# Mutating a minibinder against a DUF4177 domain-containing protein

The target is a DUF4177 domain-containing protein from Nocardioidaceae: MSAKRFYEYARLWVPLYDAAALTVTRPVYLIEAADGFEGITAEKNTTLMSLFNEMGRQGWRIETTPLRVSHPSPEFQLLIDATLDEADHATAPDELAHAVGSSGDPAGTVIEFDVYGMRRRLPG

The starting design is an 89-residue minibinder: MERFRFPSFFFDPENERDPRAFRRKLFEAAGAPEGQAEVRRMRRELERLIESFDPDSPEAEAAWRRIRRLGIRLYIRILRVRRRRRRRR

Computed backbone of the complex, before any changes:
Amino acid sequence: MSAKRFYEYARLWVPLYDAAALTVTRPVYLIEAADGFEGITAEKNTTLMSLFNEMGRQGWRIETTPLRVSHPSPEFQLLIDATLDEADHATAPDELAHAVGSSGDPAGTVIEFDVYGMRRRLPG
Amino acid sequence: MERFRFPSFFFDPENERDPRAFRRKLFEAAGAPEGQAEVRRMRRELERLIESFDPDSPEAEAAWRRIRRLGIRLYIRILRVRRRRRRRR
């Protein structure tokens, strides 16, 4: 029996906003893995390609065709909203931020995501 | 780039609506809150929300979401404070 090669799989969630309304101080991304989520607060001018290159430095091979996801689960949306709140600046465009405040429930923010599959080789 | 690992109880619906258990698990995961003023303010606000929580209220779901959102924010804030202290001599 030959030695098997094992891979770890994950998903990279990249938030998308309406470009005309988007004002984000520090972009937030999420890595979905088997044992949970990891939040990433990036530097203000992080590009998608620089994010991909950072994942590549960690050993990830990224599938460049994303799946578009709208209105993820309420639990996931809560996590991303809280992470955005803790960024150094406003987490949503000013009009969306005011709408969230007026509703009394921050779950009203509309967020779409491009979701990229990733895999990397496990040692041993 | 700054990374935060989120404990599973942040997004496990079977463990929801017990705000005191959530607060306990949050501080077990994050460690004791440090003396930063914003951490103290957020902790006081979280405690006020938990003390006023009524599971039988028609607003219970929204109140629970508010508690969890503030708790996740506090978790991130505590981790940032601890990282700054580990980098100083």

The site combines a target strand, around Phe37 to Thr41, with neighboring helices. The binder's first strand pairs with that strand, while its third helix lies along the target helix bearing Leu78, Leu79, Ala82 and the acidic Asp81, Asp85 and Glu86.

All structures and binding effects here are predicted by computer, not measured in a laboratory. Every mutation is made in the binder and judged against the current lead, the best design so far.

## 1. What does Ile76 to Lys do?

It is predicted to impair binding. Ile76, in the third helix, rests against the target's Thr83 and Glu86. With lysine, the complex cannot be modelled reliably, so the new contacts are unknown. A compact hydrophobic side chain may suit this spot better than a flexible, charged one, despite the nearby acid.

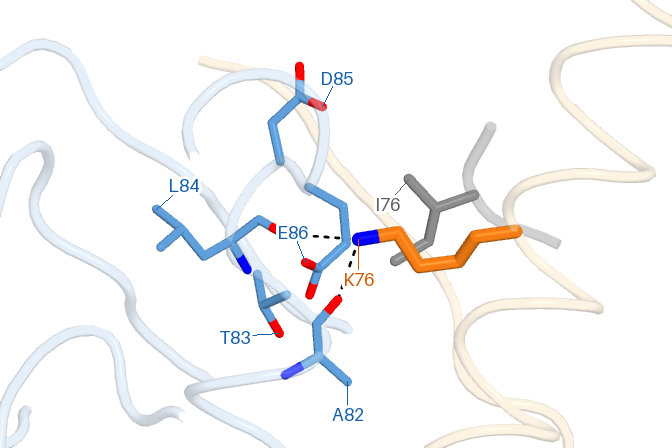
Ile76 to Lys near the target's Thr83 and Glu86, with the old side chain gray, the new one orange and target residues blue. These views use one predicted model apiece and draw its polar contacts as dashes; the text goes by what most predictions agree on, which may be fewer bonds.

## 2. How do Arg68 to Leu, Arg69 to His and Arg77 to Ala fare together?

This design is a poorer predicted binder. Leu68 keeps contact with the target's Leu78. His69 replaces salt bridges to the target's Asp81 and Asp85 with a hydrogen bond to Asp85, and Ala77 gives up a salt bridge to the target's Glu86. Removing so much positive charge from a helix facing acids may be costly, but no single mutation can be blamed.

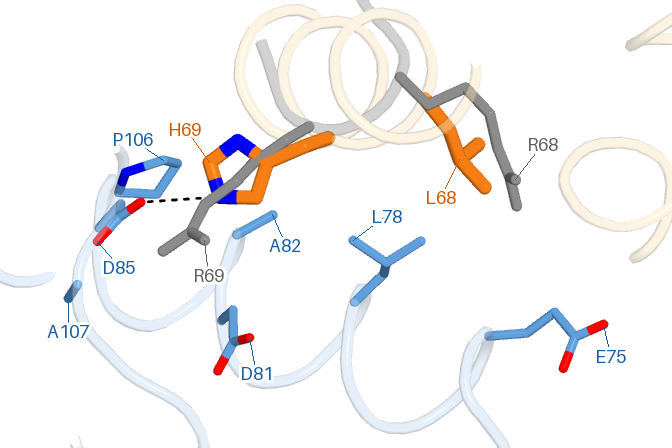
Arg69 to His and Arg68 to Leu, with the target's Leu78, Asp81, Ala82 and Asp85.

## 3. What happens with Arg68 to Lys?

Predicted binding is essentially unchanged, and the starting design remains the current lead. Both side chains lie against the target's Leu78. Each has a flexible hydrocarbon stem and a positive tip, which probably makes them interchangeable here.

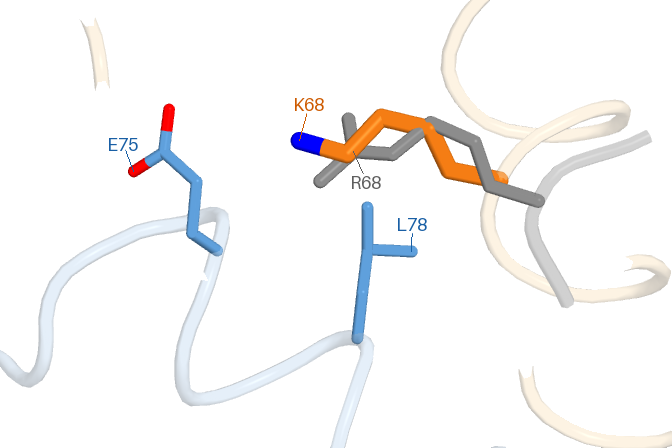
Arg68 to Lys beside the target's Glu75 and Leu78.

## 4. What is the effect of Arg5 to His?

The design is about as good a predicted binder as the current lead, and is not kept. This first-strand position trades a salt bridge with the target's Asp35 for a hydrogen bond and packing with the target's Glu38, which the binder's Phe6 stops touching. The gains and losses appear to cancel.

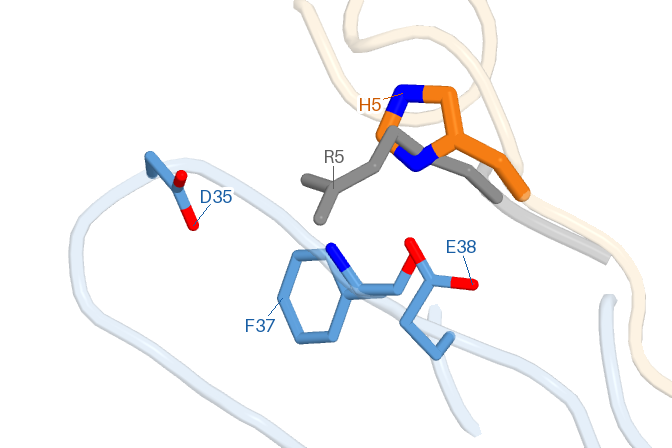
Arg5 to His near the target's Asp35, Phe37 and Glu38.

## 5. How does Arg3 to Phe fare?

It is predicted to improve binding greatly, and this design becomes the current lead. Arg3, in the first strand, forms a salt bridge with the target's Glu38 and a hydrogen bond with its Gln58. Phenylalanine instead nestles among the target's Glu38, Ile40, Glu54, Met55 and Gln58. Covering hydrophobic Ile40 and Met55 with a ring is probably worth more than the lost polar bonds. The binder's Arg65 also gains contact with the target's Leu78 and a salt bridge to its Asp81.

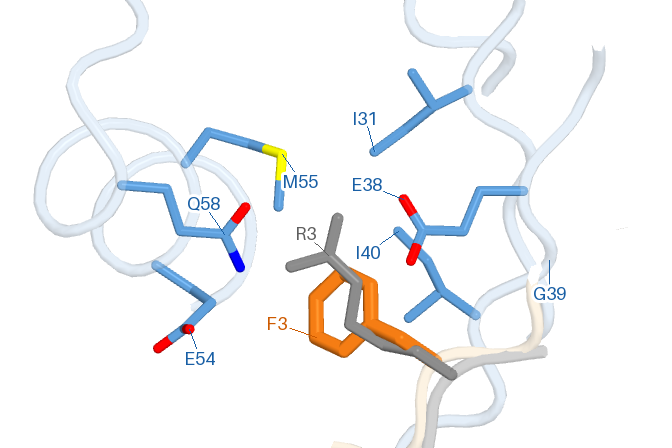
Arg3 to Phe among the target's Glu38, Ile40, Glu54, Met55 and Gln58.

## 6. What comes of Arg43 to Ala, Phe53 to Val and Arg77 to Ala?

Together they are predicted to impair binding severely. Ala77 loses the salt bridge to the target's Glu86, and the binder's Phe10 and Arg65 leave the target's Leu79 and Leu78, respectively. Positions 43 and 53, in the second helix and a loop, have no lasting target contact before or after. They might support the binder's own fold, but the contacts cannot identify the cause.

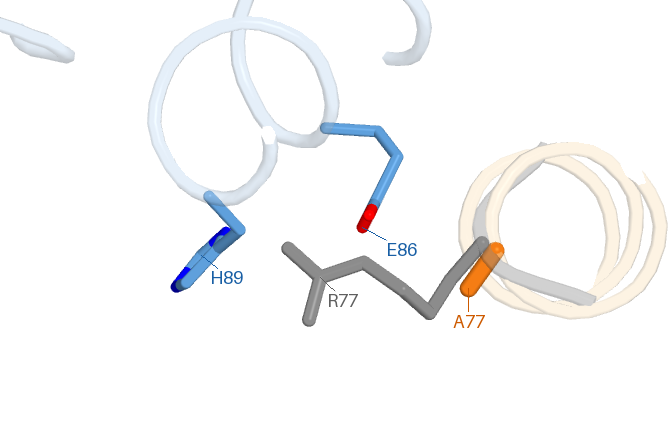
Arg77 to Ala near the target's Glu86 and His89.

## 7. What do Phe3 to Trp, Phe6 to Tyr and Arg77 to Ser do?

They give a much poorer predicted binder, with no dependable placement on the target. In the current lead, Phe3 covers the target's Ile40 and Met55, Phe6 lies against its Phe37 and Leu79, and Arg77 pairs with its Glu86. A larger ring or an added hydroxyl could crowd the hydrophobic patches, though the mutations' effects cannot be separated.

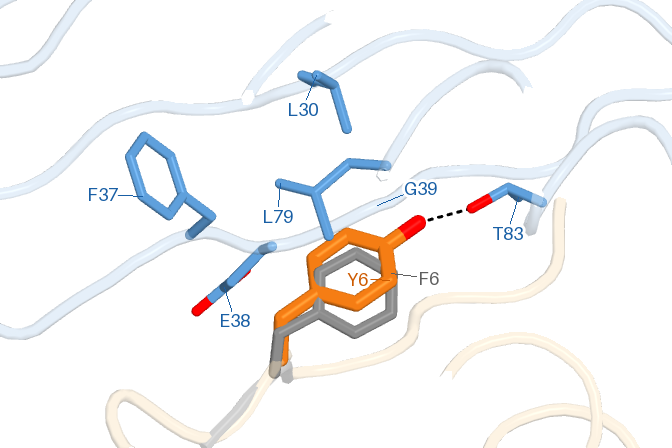
Phe6 to Tyr near the target's Phe37, Gly39 and Leu79.

## 8. How does the design with Ser8 to Lys, Glu38 to Arg and Arg69 to His compare?

It is a better predicted binder and becomes the current lead, carrying all three mutations forward. The binder's Ser8, in a loop, and Glu38, in the second helix, make no sustained target contact. Lys8 now touches the target's Asp35, while Arg38 forms a salt bridge with the target's Glu86 and a hydrogen bond with its His89. His69 exchanges salt bridges to the target's Asp81 and Asp85 for packing and a hydrogen bond to Asp85. The new positive charges plausibly suit this acidic surface, but the credit belongs to the combination.

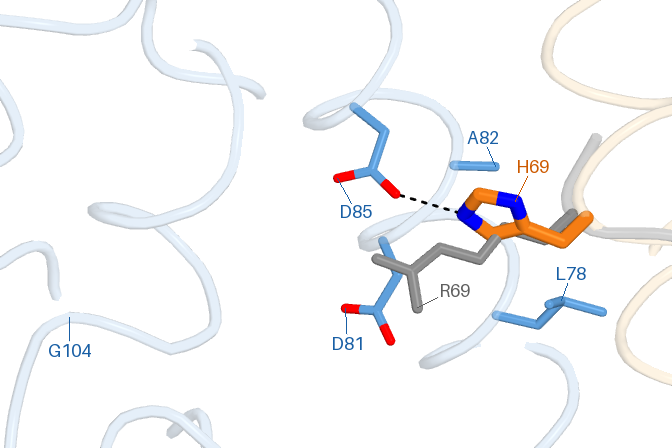
Arg69 to His beside the target's Leu78, Asp81, Ala82 and Asp85.

## 9. What follows from Phe4 to Val, Arg65 to Asn and Arg80 to Lys?

The combination is predicted to impair binding sharply. Phe4 makes a backbone hydrogen bond with the target's Gly39, whereas Val4 bonds with its Thr41, suggesting that the strand pairing slips. Asn65 loses the salt bridge to the target's Asp81 and only grazes its Leu78. Lys80 loses a hydrogen bond to the backbone of the target's Glu86 while staying near its like-charged Arg26. Any of these could contribute.

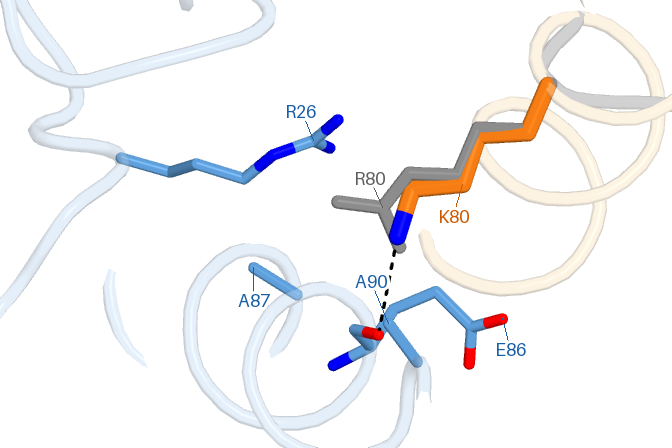
Arg80 to Lys near the target's Arg26 and Glu86, with the old binder overlaid on the new pose.

## 10. How do Lys8 to Asp, His69 to Lys and Leu79 to Val fare?

The result is a poorer predicted binder. Asp8 hardly reaches the target's Asp35, which may repel it. Lys69 forms a salt bridge with the target's Asp85 in place of histidine's hydrogen bond. The binder's position 79 stays clear of the target with either side chain. The new salt bridge is evidently not enough, though the source of the loss is uncertain.

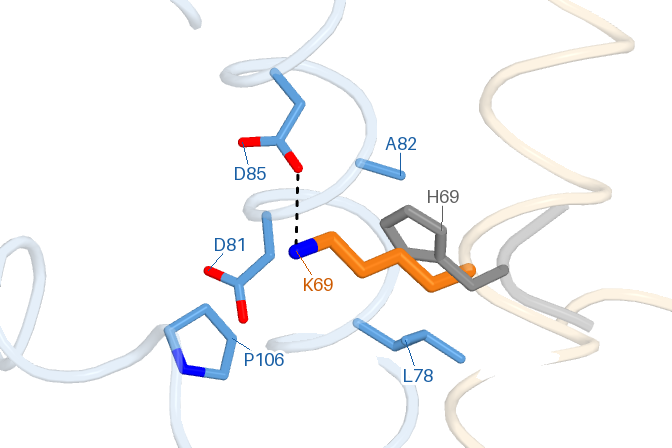
His69 to Lys beside the target's Leu78, Asp81, Ala82 and Asp85.

## 11. What does Glu2 to Tyr do?

This mutation is predicted to impair binding. Tyrosine preserves the first strand's backbone hydrogen bond to the target's Thr41, but loses glutamate's salt bridge to the target's Arg26. The binder's Arg38 also loses its hydrogen bond to the target's His89. Although much of the site is acidic, this corner seems to favor a negative partner.

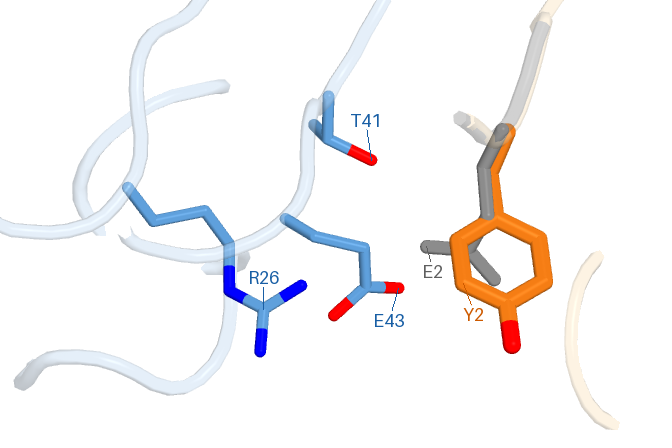
Glu2 to Tyr near the target's Arg26, Thr41 and Glu43.

## 12. What happens with Arg73 to Tyr?

The design is a far poorer predicted binder. Arg73 extends from the third helix over the target's Ala82 to form a salt bridge with its Glu86. The tyrosine version yields no trustworthy model of the complex. A rigid, neutral ring presumably cannot replace arginine's reach and charge.

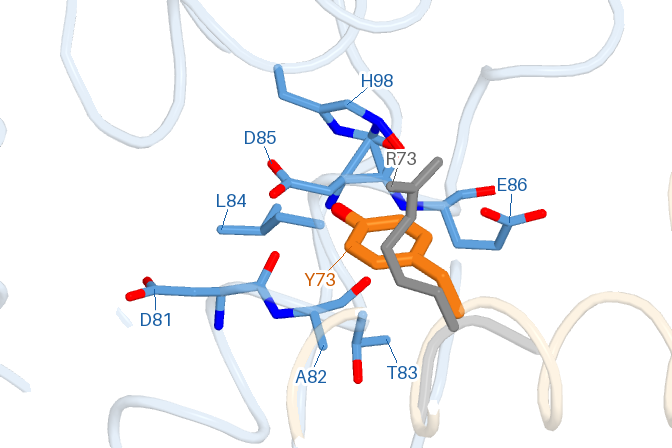
Arg73 to Tyr near the target's Ala82, Asp85 and Glu86, with the variant overlaid on the earlier design's pose.

## 13. What is the effect of Phe3 to Leu, Lys8 to Ile and Arg65 to Leu?

They are predicted to impair binding heavily. Of the target pocket that Phe3 fills, Leu3 touches only Ile40. Ile8 leaves the target's Asp35, and Leu65 stays against the target's Leu78 but cannot form a salt bridge with its Asp81. Hydrophobicity alone seems a poor substitute for shape and charge, although each mutation's share is unknown.

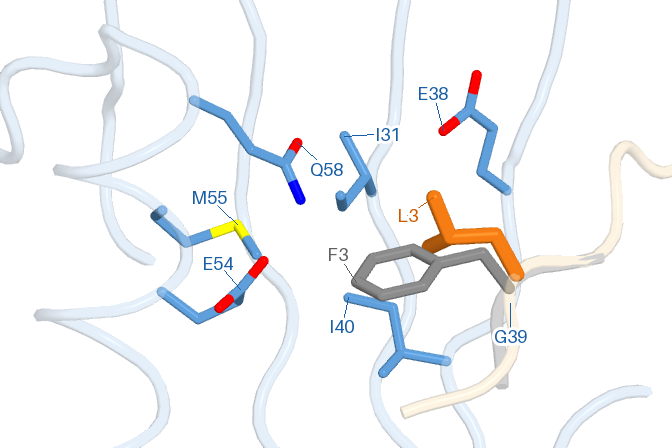
Phe3 to Leu among the target's Glu38, Ile40, Glu54, Met55 and Gln58.

## 14. How does Arg68 to Tyr fare?

It makes a much poorer predicted binder. Tyrosine still touches the target's Leu78, but the binder's Ile72 loses that contact and its Arg73 no longer nestles against the target's Glu86. Since lysine is tolerated here, the ring's bulk or the missing charge may unsettle the helix. The contacts only partly explain so large a loss.

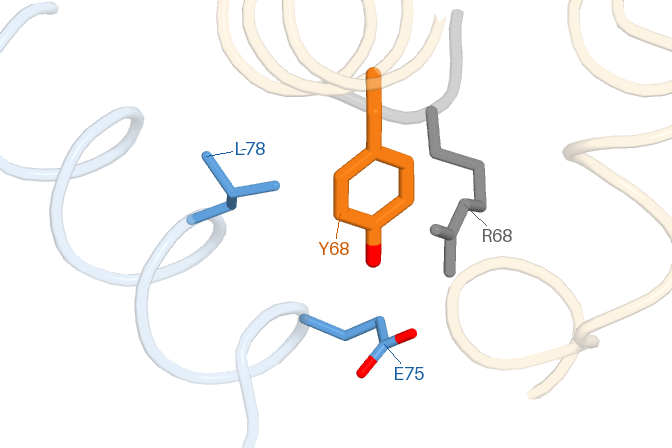
Arg68 to Tyr beside the target's Glu75 and Leu78.

## 15. What comes of His69 to Met?

This mutation is predicted to impair binding strongly. Methionine keeps contact with the target's Leu78, Asp81 and Ala82, but loses both packing and the hydrogen bond with its Asp85. The binder's Phe3, Arg38 and Arg73 also shed contacts. Histidine, arginine and lysine can all make a polar bond to the target's Asp85, and methionine's inability to do so is a likely cause.

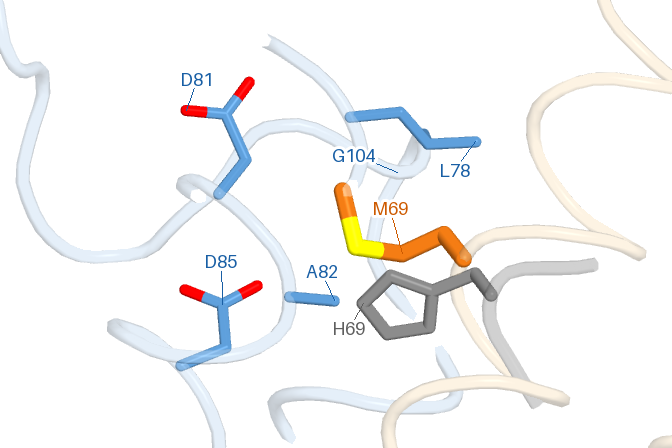
His69 to Met beside the target's Leu78, Asp81, Ala82 and Asp85.

## 16. What does Arg38 to Leu do?

The design is a far poorer predicted binder, and its position on the target is uncertain. Leucine can supply neither Arg38's salt bridge to the target's Glu86 nor its hydrogen bond to the target's His89. Earlier designs manage with glutamate here, so those bonds may not be the whole story: a hydrophobic side chain may itself be unsuitable.

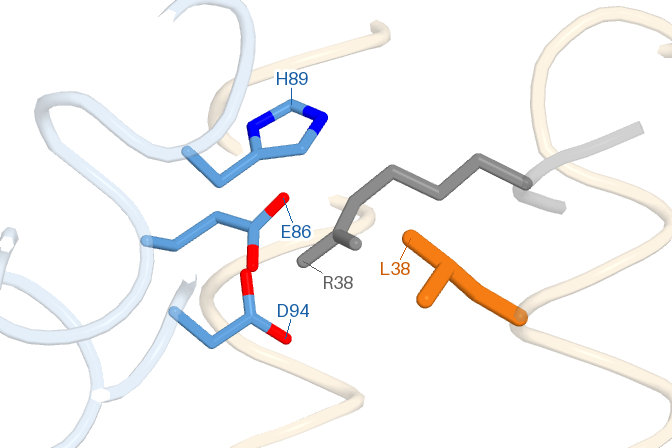
Arg38 to Leu near the target's Glu86, His89 and Asp94, with the variant overlaid on the earlier design's pose.

## 17. How does Arg77 to Ala fare on its own?

It is predicted to improve binding, and this design becomes the current lead. Arg77 forms a salt bridge with the target's Glu86 and touches its His89, while alanine only brushes Glu86. Lost contacts do not explain a gain. The binder's Arg38, Arg73 and Arg80 already surround that glutamate, so removing an arginine may ease crowding and repulsion, and alanine also favors helices. Designs 2 and 6 contain this mutation too, but with other changes and without Arg38.

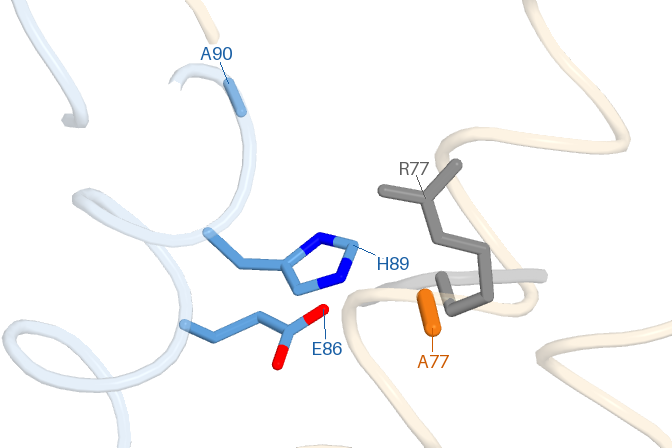
Arg77 to Ala near the target's Glu86, His89 and Ala90.

## 18. What happens with Phe9 to Trp?

Predicted binding stays about the same, and the mutation is not kept. Neither ring at this loop position makes a persistent target contact, which probably explains the tolerance. The binder's neighboring Phe10 loses contact with the target's Leu79 at no evident cost.

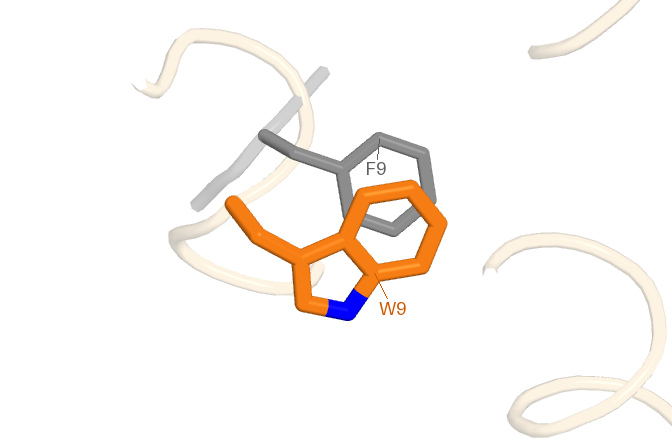
Phe9 to Trp, with no target residue close enough to be drawn.

## 19. What is the effect of Phe3 to Tyr?

The design is a comparable predicted binder, so the current lead stands. Tyrosine keeps contact with the target's Glu38 and Ile40, loses it with Glu54 and Met55, and hydrogen-bonds to the target's Gln58. The new polar bond seems to offset the reduced packing.

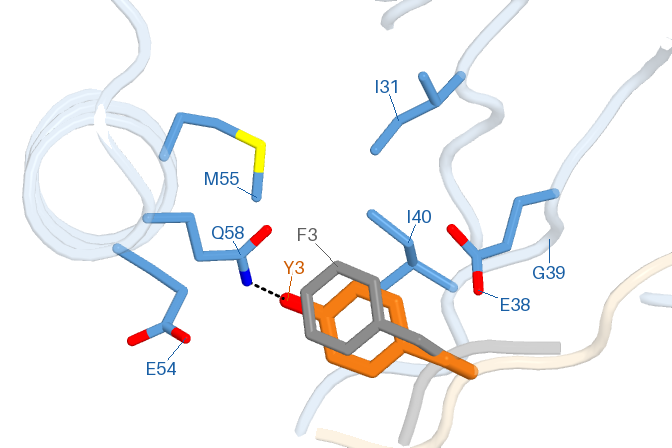
Phe3 to Tyr among the target's Glu38, Ile40, Glu54, Met55 and Gln58.

## Which design is best overall?

Design 17 is a much better predicted binder than the start, and its interface is modelled with confidence. It carries Arg3 to Phe, Ser8 to Lys, Glu38 to Arg, Arg69 to His and Arg77 to Ala.

Its sequence is: MEFFRFPKFFFDPENERDPRAFRRKLFEAAGAPEGQARVRRMRRELERLIESFDPDSPEAEAAWRRIRHLGIRLYIAILRVRRRRRRRR

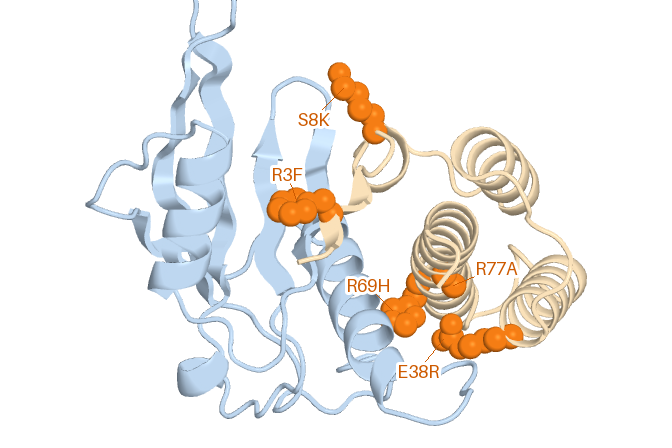
The whole final complex, with the target pale blue, the binder pale orange and side chains that differ from the start as orange spheres.

## What does this target want from a binder?

The predictions favor a paired strand with phenylalanine or tyrosine at binder position 3, filling the pocket by the target's Ile40 and Gln58. The binder's Glu2 complements the target's Arg26. Its Phe4 and Phe6 continue the backbone pairing, though they are mutated only in combinations.

Along the target's helix, the predictions favor hydrophobic packing bordered by well-placed polar groups. The binder's Ile72 and Ile76 supply packing, and its Arg38 and Arg73 pair with the target's Glu86. Binder position 69 suits a polar side chain such as histidine, and position 68 takes arginine or lysine. The binder's Lys8 and Arg65 meet target acids, but neither is tested alone.

The predictions disfavor Tyr2, Leu38, Tyr68, Met69, Tyr73 and Lys76 in the binder. More positive charge is not always expected to help: with Arg38 present, alanine is favored over arginine at binder position 77, even at the price of a salt bridge.